The target was a carrier domain-containing protein from Bordetella genomosp. 5.

Target sequence: MGAPYRGSSAEAVFFVMSDIPTSDAVRHRIAALLEAEFGISAAALLADTAFTEIDSKFDSLALLEVQFLLEAEYKIEFPTMQPGDVLPVNVSELAAIVLERMQAHG

Starting nanobody, numbered sequentially along its chain: QVQLVESGGGLVQAGGSLRLSCAASGITSSIRVMGWYRQAPGKERELVAGISLSGDRTYYADSVKGRFTISRDNAKNTVYLQMNSLKPEDTAVYYCAARLPGETLKPYWGQGTQVTVSS

A model of the two together, with the target as the first chain:
Amino acid sequence: MGAPYRGSSAEAVFFVMSDIPTSDAVRHRIAALLEAEFGISAAALLADTAFTEIDSKFDSLALLEVQFLLEAEYKIEFPTMQPGDVLPVNVSELAAIVLERMQAHG
Amino acid sequence: QVQLVESGGGLVQAGGSLRLSCAASGITSSIRVMGWYRQAPGKERELVAGISLSGDRTYYADSVKGRFTISRDNAKNTVYLQMNSLKPEDTAVYYCAARLPGETLKPYWGQGTQVTVSS
Repeated sequence: MGAPYRGSSAEAVFFVMSDIPTSDAVRHRIAALLEAEFGISAAALLADTAFTEIDSKFDSLALLEVQFLLEAEYKIEFPTMQPGDVLPVNVSELAAIVLERMQAHG
Repeated sequence: QVQLVESGGGLVQAGGSLRLSCAASGITSSIRVMGWYRQAPGKERELVAGISLSGDRTYYADSVKGRFTISRDNAKNTVYLQMNSLKPEDTAVYYCAARLPGETLKPYWGQGTQVTVSS
């Protein structure tokens, strides 16, 4: 396990070209975080089983905690929820949000 | 035994302000996340604001963003909701909820405090 690298300017330029992880890498990291923090199966998460099917007590507050964990991990901000917006229901939907926010340069 | 107790609700005219408090007791570890929910008559309970353990991450529903501010005092295990520029649409019972370390995903809930905004 390695710490995040803070390299020189030359390595920073090279690293920028490869900073965006794959969807599968993000999915695996999300599954590991949720298993560690909530004790739910990484295998079920990676199978894209809906969070509420894995545990019916998974609610909007649990999802908010997940949002906070991912924002800290990936240095992003999730979009503000609008009335009528559908909450992410599984790991692939969360990974899509994370990747979209990482790609938005903002 | 963990308890959450809300306070600070009441009647206020539109444009006014209220400050809600949620005090947690019976806690031997840090609260992972706390949130404020509201439920108006005939409507579903909705999450309006939340705050992380460190206080460095916050969430606001779009309907309250810019008007409501959540903060926490970890030494007192208390979370506050400062509500400014109140509108009649903010009228609801406000509930505090918290997730603690442990195996269960089930949050702890407070009893609720009524906020009524008159025009």

All structures and outcomes described here were predicted by computer, and none was measured.

## Step 1: G35D

The binder's Gly35, in CDR1, only grazed target Leu61. For the G35D variant, binding was expected to be far weaker than that of the parent sequence, the best design so far. No reliable pose emerged, probably because aspartate added bulk and charge beside a hydrophobic surface. The substitution was discarded.

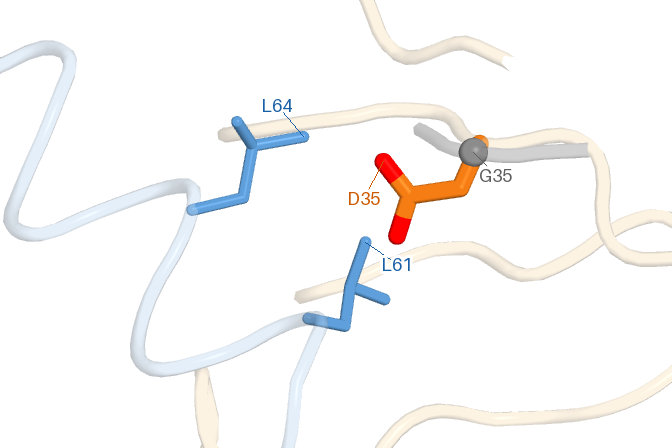
G35D laid onto the parent's pose near Leu61 and Leu64, with the old residue gray, the new one orange and target residues blue. In every panel, a dashed line is a polar contact in that particular model; only those that persist from model to model count as bonds in the text.

## Step 2: T104K

The binder's Thr104, in CDR3, brushed target Lys57. With T104K present, the binder's predicted hold stayed about the same. Lysine found no lasting partner, suggesting an exposed position, and binder Pro107 lost contact with target Asp59. Threonine was retained.

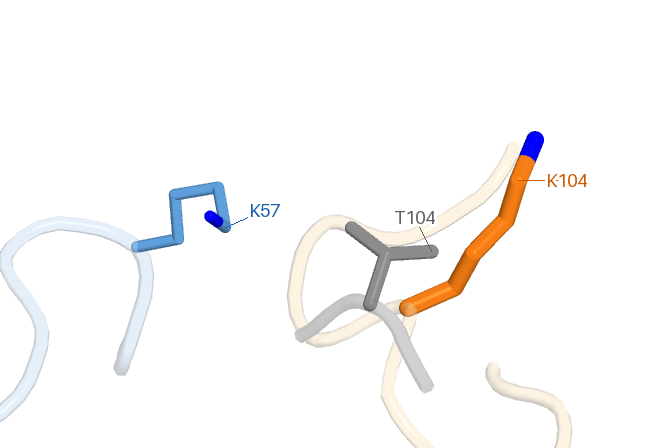
T104K beside target Lys57.

## Step 3: M34V

The binder's Met34, in CDR1, had little contact with target Leu61. Edited by M34V, the binder was predicted to bind more strongly. Valine itself only skimmed target Leu61 and Leu64, but neighboring Val33 gained packing against Leu64, while binder Arg32, Arg99 and Pro107 lost some packing. The benefit was probably indirect, with the shorter, branched side chain adjusting how CDR1 sat. M34V entered the parent sequence.

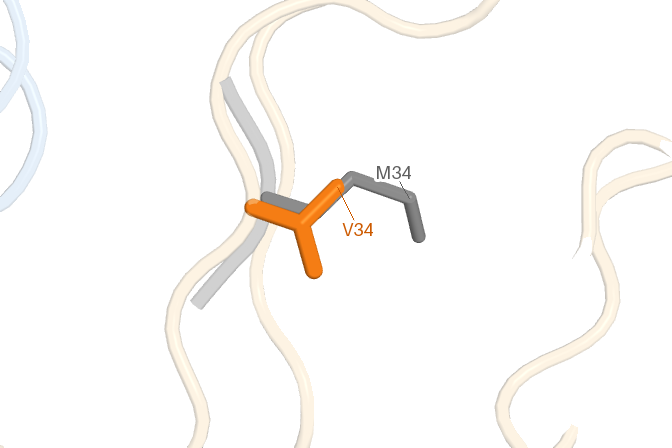
M34V, with no target residue close enough to be drawn.

## Step 4: I51F

The binder's Ile51, in CDR2, lay at the edge of target Phe68. The binder with I51F was expected to bind less avidly than the parent sequence. Phenylalanine made the same marginal contact, so the contacts did not explain the loss. Isoleucine stayed.

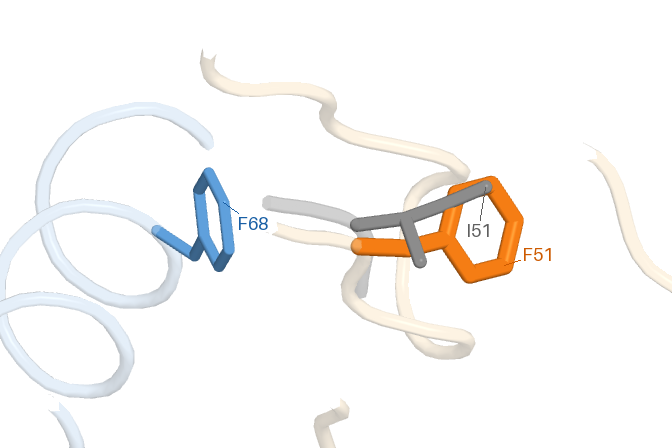
I51F near target Phe68.

## Step 5: R57P

The binder's Arg57, in CDR2, rested against target Phe68 and Glu71 and formed a salt bridge with the latter. For the R57P variant, predicted binding was weaker than the parent's. Proline kept the Phe68 contact but had neither the reach nor the charge to engage Glu71, the likely cost. Arginine remained.

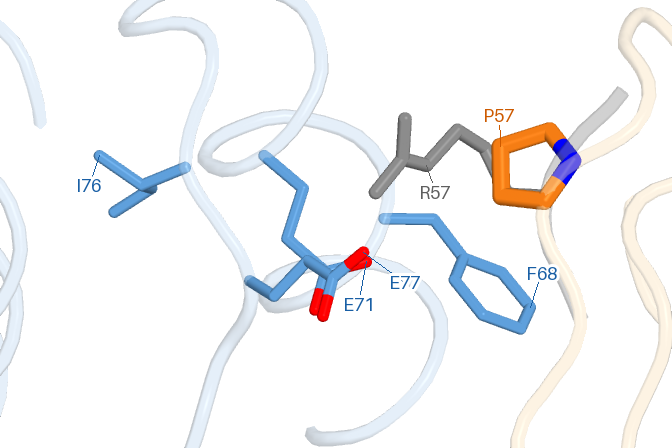
R57P with target Phe68, Glu71, Ile76 and Glu77.

## Step 6: G50L

The binder's Gly50, in CDR2, lightly touched target Leu64 and Phe68. With G50L present, the modelled hold loosened sharply, and the substitution was dropped. The complex had no dependable pose. Leucine matched these hydrophobic neighbors chemically, but probably took up space they needed.

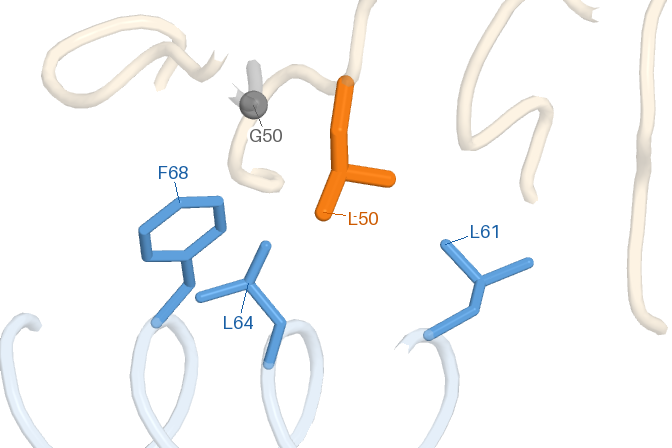
G50L with target Leu61, Leu64 and Phe68.

## Step 7: V33K

The binder's Val33, in CDR1, nestled against target Leu61, Leu64, Glu65 and Phe68. Edited by V33K, the binder was predicted to bind far less strongly. No convincing pose was found. Although Glu65 offered an opposite charge, a long, charged lysine probably fitted poorly in this mostly hydrophobic patch. Valine was kept.

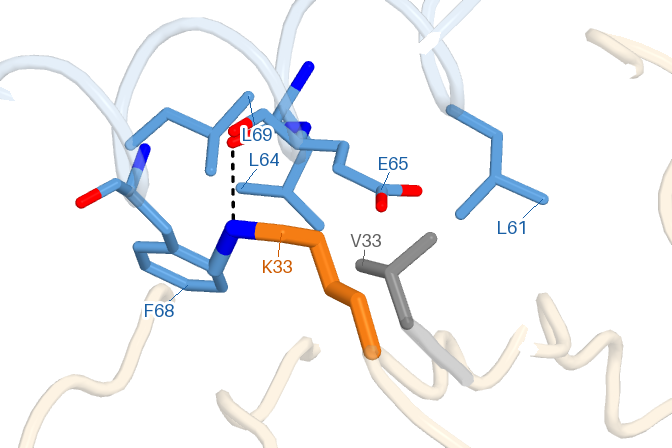
V33K among target Leu61, Leu64, Glu65 and Phe68.

## Step 8: R32E

The binder's Arg32, in CDR1, formed salt bridges with target Glu37 and Glu65. The binder with R32E was expected to bind much less avidly than the parent sequence. It had no well-defined pose, presumably because reversing the charge turned attraction into repulsion. The parent was unchanged.

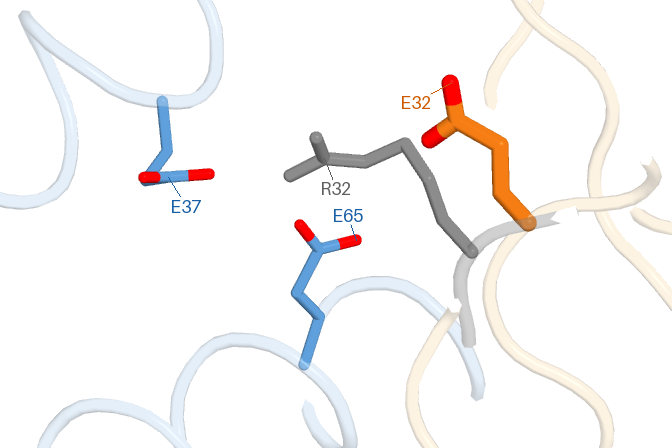
R32E facing target Glu37 and Glu65.

## Step 9: R32F

Next, binder Arg32, paired with the same glutamates, became phenylalanine. For the R32F variant, computed binding was far weaker than the parent's. The ring lay against target Glu37 and Glu65 but could form no salt bridges, suggesting that bulk could not replace positive charge. This substitution was also rejected.

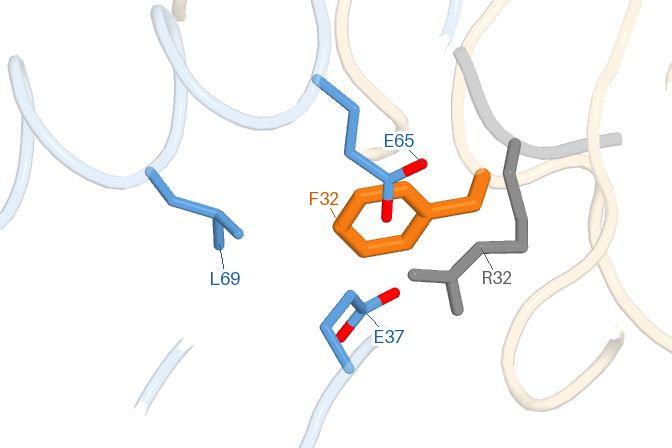
R32F with target Glu37, Glu65 and Leu69.

## Step 10: A98P

The binder's Ala98, at the base of CDR3, just reached target Leu61. With A98P present, the predicted hold loosened greatly, and no trustworthy pose remained. Proline restricts the backbone and lacks an amide hydrogen, so it may have distorted the loop's foundation. Alanine stayed.

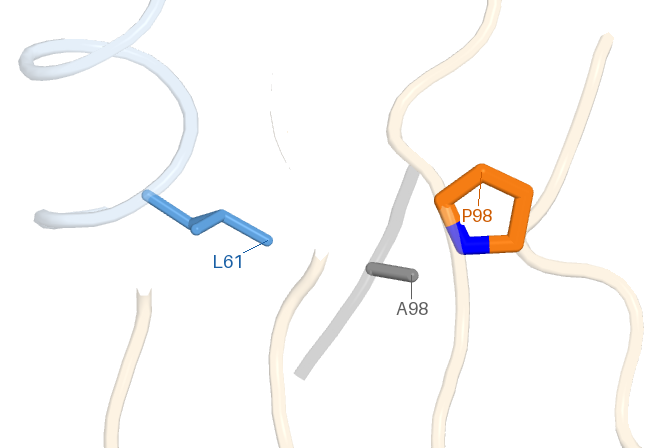
A98P near target Leu61.

## Step 11: A98D

Binder Ala98, on the fringe of target Leu61, was next changed to aspartate. Edited by A98D, the binder was predicted to bind much less strongly, and the variant was set aside. Aspartate made the same faint contact, leaving the loss unexplained by contacts alone. Together with the proline result, this suggested a confined site suited to a small, neutral residue that left the backbone undisturbed.

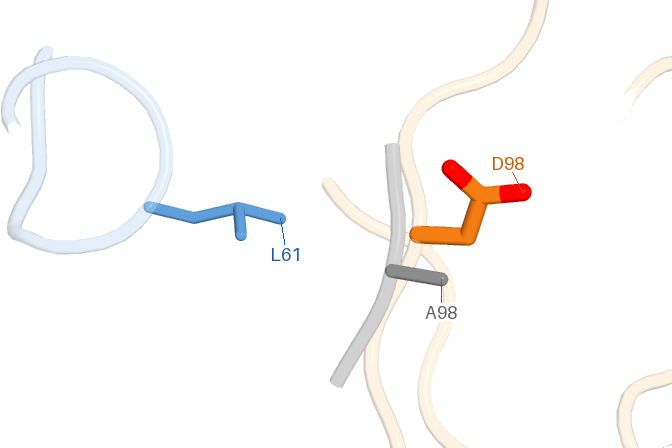
A98D near target Leu61.

## Step 12: Y59K

The binder's Tyr59, in CDR2, leaned on target Leu64, Phe68 and Thr80. The binder with Y59K was expected to bind more avidly than the parent sequence. Lysine preserved those contacts, adding a salt bridge to target Glu71 and a hydrogen bond to the backbone of target Phe78. The backbone of binder Tyr60 also bonded to Thr80, and binder Pro107 regained target Asp59. Lysine probably suited the site because its hydrocarbon stem could pack while its charged tip reached polar partners. Y59K was carried forward.

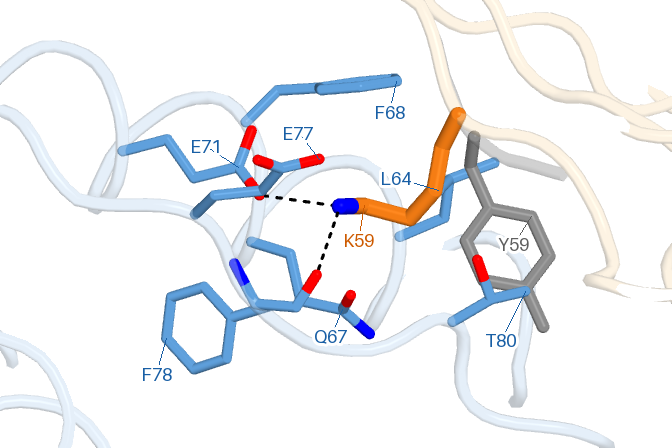
Y59K with target Leu64, Phe68, Glu71, Phe78 and Thr80.

## Step 13: G35Y

The binder's Gly35 now lay in light contact with target Leu61 and Leu64. For the G35Y variant, predicted binding was far weaker than the parent's. Tyrosine pressed against both leucines and hydrogen-bonded to the Leu61 backbone. However, binder Val33 lost both leucines, and binder Tyr37 lost its hydrogen bond to target Ser60. As with aspartate, a side chain here seemed to crowd the interface, so glycine remained.

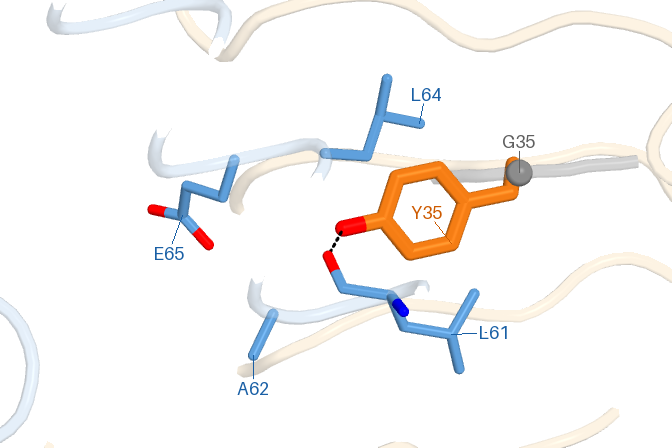
G35Y with target Leu61, Ala62, Leu64 and Glu65.

## Step 14: R32K

The binder's Arg32 still bridged target Glu37 and Glu65. With R32K present, the modelled hold was essentially unchanged. Lysine kept both salt bridges. Set against the glutamate and phenylalanine results, this pointed to positive charge as the requirement. The parent kept arginine.

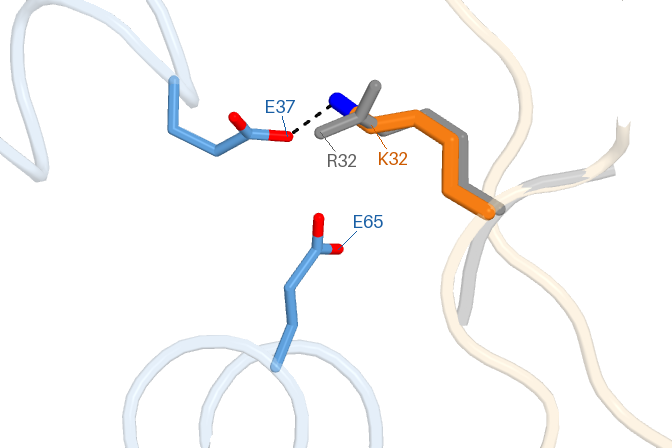
R32K facing target Glu37 and Glu65.

## Step 15: K59F

The binder's Lys59 touched target Leu64, Phe68 and Thr80 and made polar bonds to Glu71 and the Phe78 backbone. Edited by K59F, the binder was predicted to bind less strongly. Phenylalanine retained only Leu64 and Phe68, while binder Leu47 lost Leu64 and binder Tyr60 lost its bond to Thr80. Both aromatic residues had now fared worse than lysine, probably for want of its charged tip. Lysine stayed.

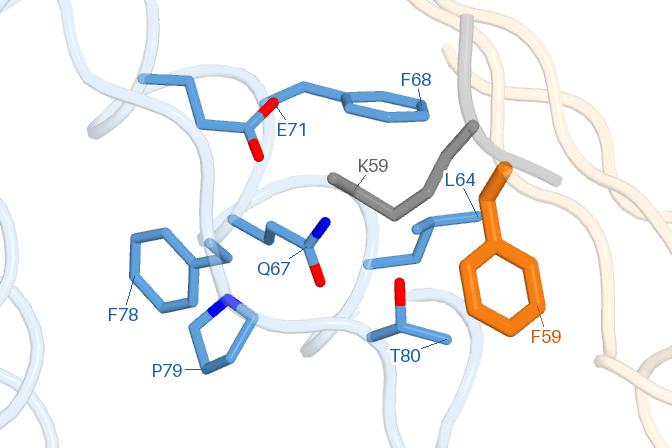
K59F with target Leu64, Phe68, Glu71, Phe78 and Thr80.

## Step 16: G50T

Binder Gly50, still skirting target Leu64 and Phe68, became threonine. The binder with G50T was expected to bind far less avidly than the parent sequence. Threonine met Phe68, but binder Val33 and Lys59 lost Leu64, and binder Tyr37 lost its bond to target Ser60. Some packing gained elsewhere did not compensate. Even a side chain smaller than leucine apparently displaced the target, and glycine was retained.

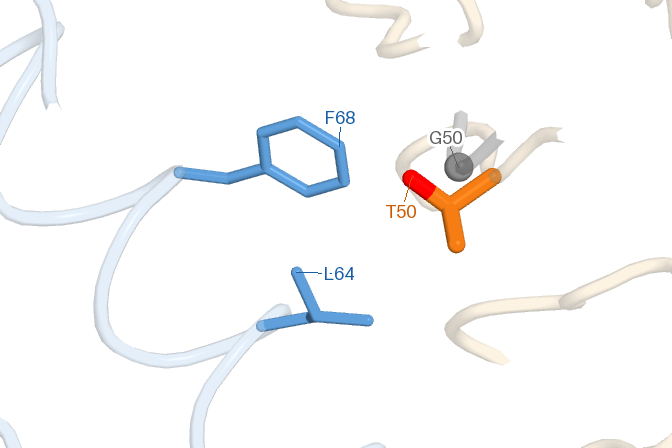
G50T with target Leu64 and Phe68.

## Step 17: T104L

The binder's Thr104 had no persistent target contact at this stage. For the T104L variant, computed binding was on par with the parent's. Leucine reached target Phe38, but this contact was probably too peripheral to matter. The substitution was not adopted.

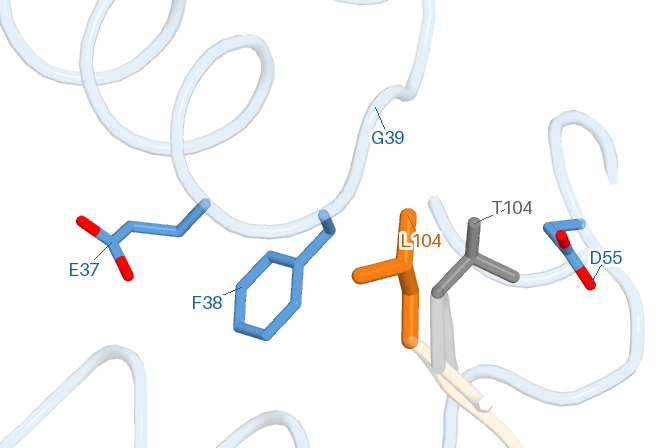
T104L with target Glu37, Phe38, Gly39 and Asp55.

## Step 18: L105F

The binder's Leu105, in CDR3, sat against target Phe38, Asp55, Lys57 and Phe58. With L105F present, the predicted hold tightened. Phenylalanine gave up Lys57 but additionally reached target Ile40, Phe51, Ile54 and Ala62, and its backbone hydrogen-bonded to Asp55. Binder Thr104 settled against Ile40 and Asp55. Binder Arg99 gained a salt bridge to target Glu37, while Arg32 lost its bridge to target Glu65. The larger ring probably filled a hydrophobic pocket that leucine had only partly occupied. L105F joined the parent sequence.

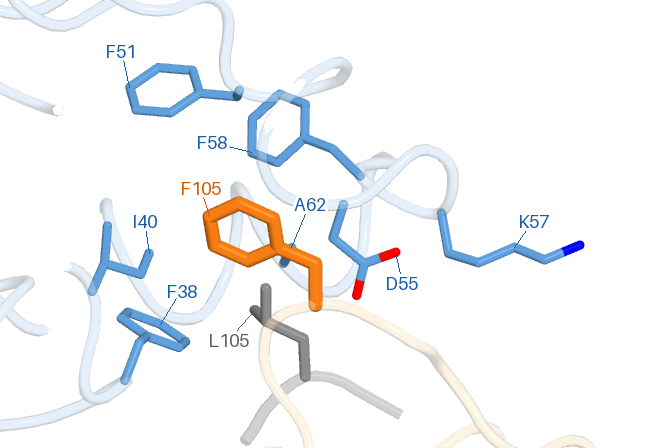
L105F among target Phe38, Ile40, Phe51, Asp55, Phe58 and Ala62.

## Step 19: T104V

The binder's Thr104 now rested on target Ile40 and Asp55. Edited by T104V, the binder was predicted to bind about as strongly as before. The similarly shaped valine kept both contacts, although binder Phe105 lost target Ile54. The hydroxyl group seemed dispensable, but with no gain, threonine stayed.

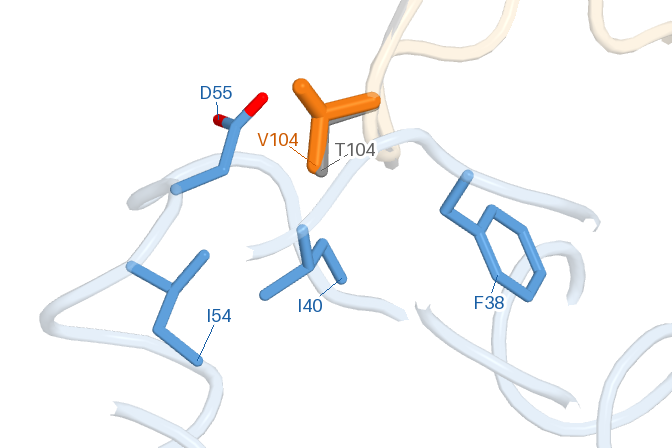
T104V with target Phe38, Ile40, Ile54 and Asp55.

## What the predictions favored

The best design carried M34V/Y59K/L105F. It had a confidently modelled interface and was predicted to bind far more strongly than the starting nanobody.

Final sequence: QVQLVESGGGLVQAGGSLRLSCAASGITSSIRVVGWYRQAPGKERELVAGISLSGDRTKYADSVKGRFTISRDNAKNTVYLQMNSLKPEDTAVYYCAARLPGETFKPYWGQGTQVTVSS

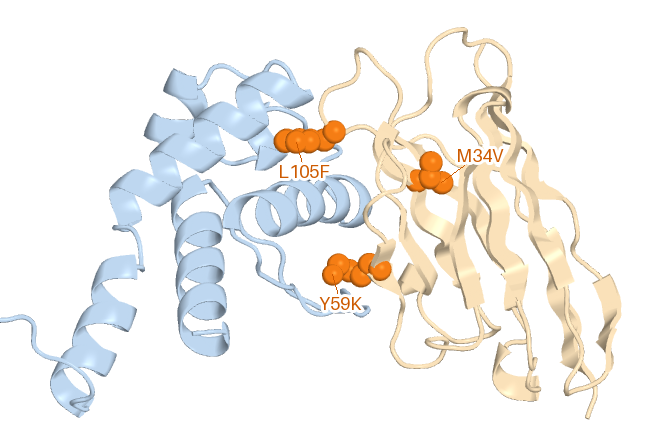
The final complex, with the target pale blue, the binder pale orange and the side chains that differ from the start shown as orange spheres.

The predictions favored a close fit against the target's helical surface at Leu61, Leu64 and Phe68. That meant a compact hydrophobic valine at binder position 33, supported by valine at 34, with glycines at 35 and 50 and alanine at 98 leaving room. Binder Tyr37, never varied, hydrogen-bonded to target Ser60 and the Leu61 backbone. In CDR3, phenylalanine at 105 suited the pocket around target Phe38, Ile40, Phe51 and Phe58, whereas position 104 accepted every replacement tried.

Around this core, the predictions favored positive charges facing the target's glutamates: arginine or lysine at binder position 32 and the unvaried Arg99 toward Glu37 and Glu65, and Arg57 and Lys59 toward Glu71. The changes to avoid were removing or reversing those charges, placing charge at binder positions 33, 35 or 98, putting proline at 57 or 98 or phenylalanine at 51, and filling the space left by the two glycines, even when the added side chain made contacts of its own.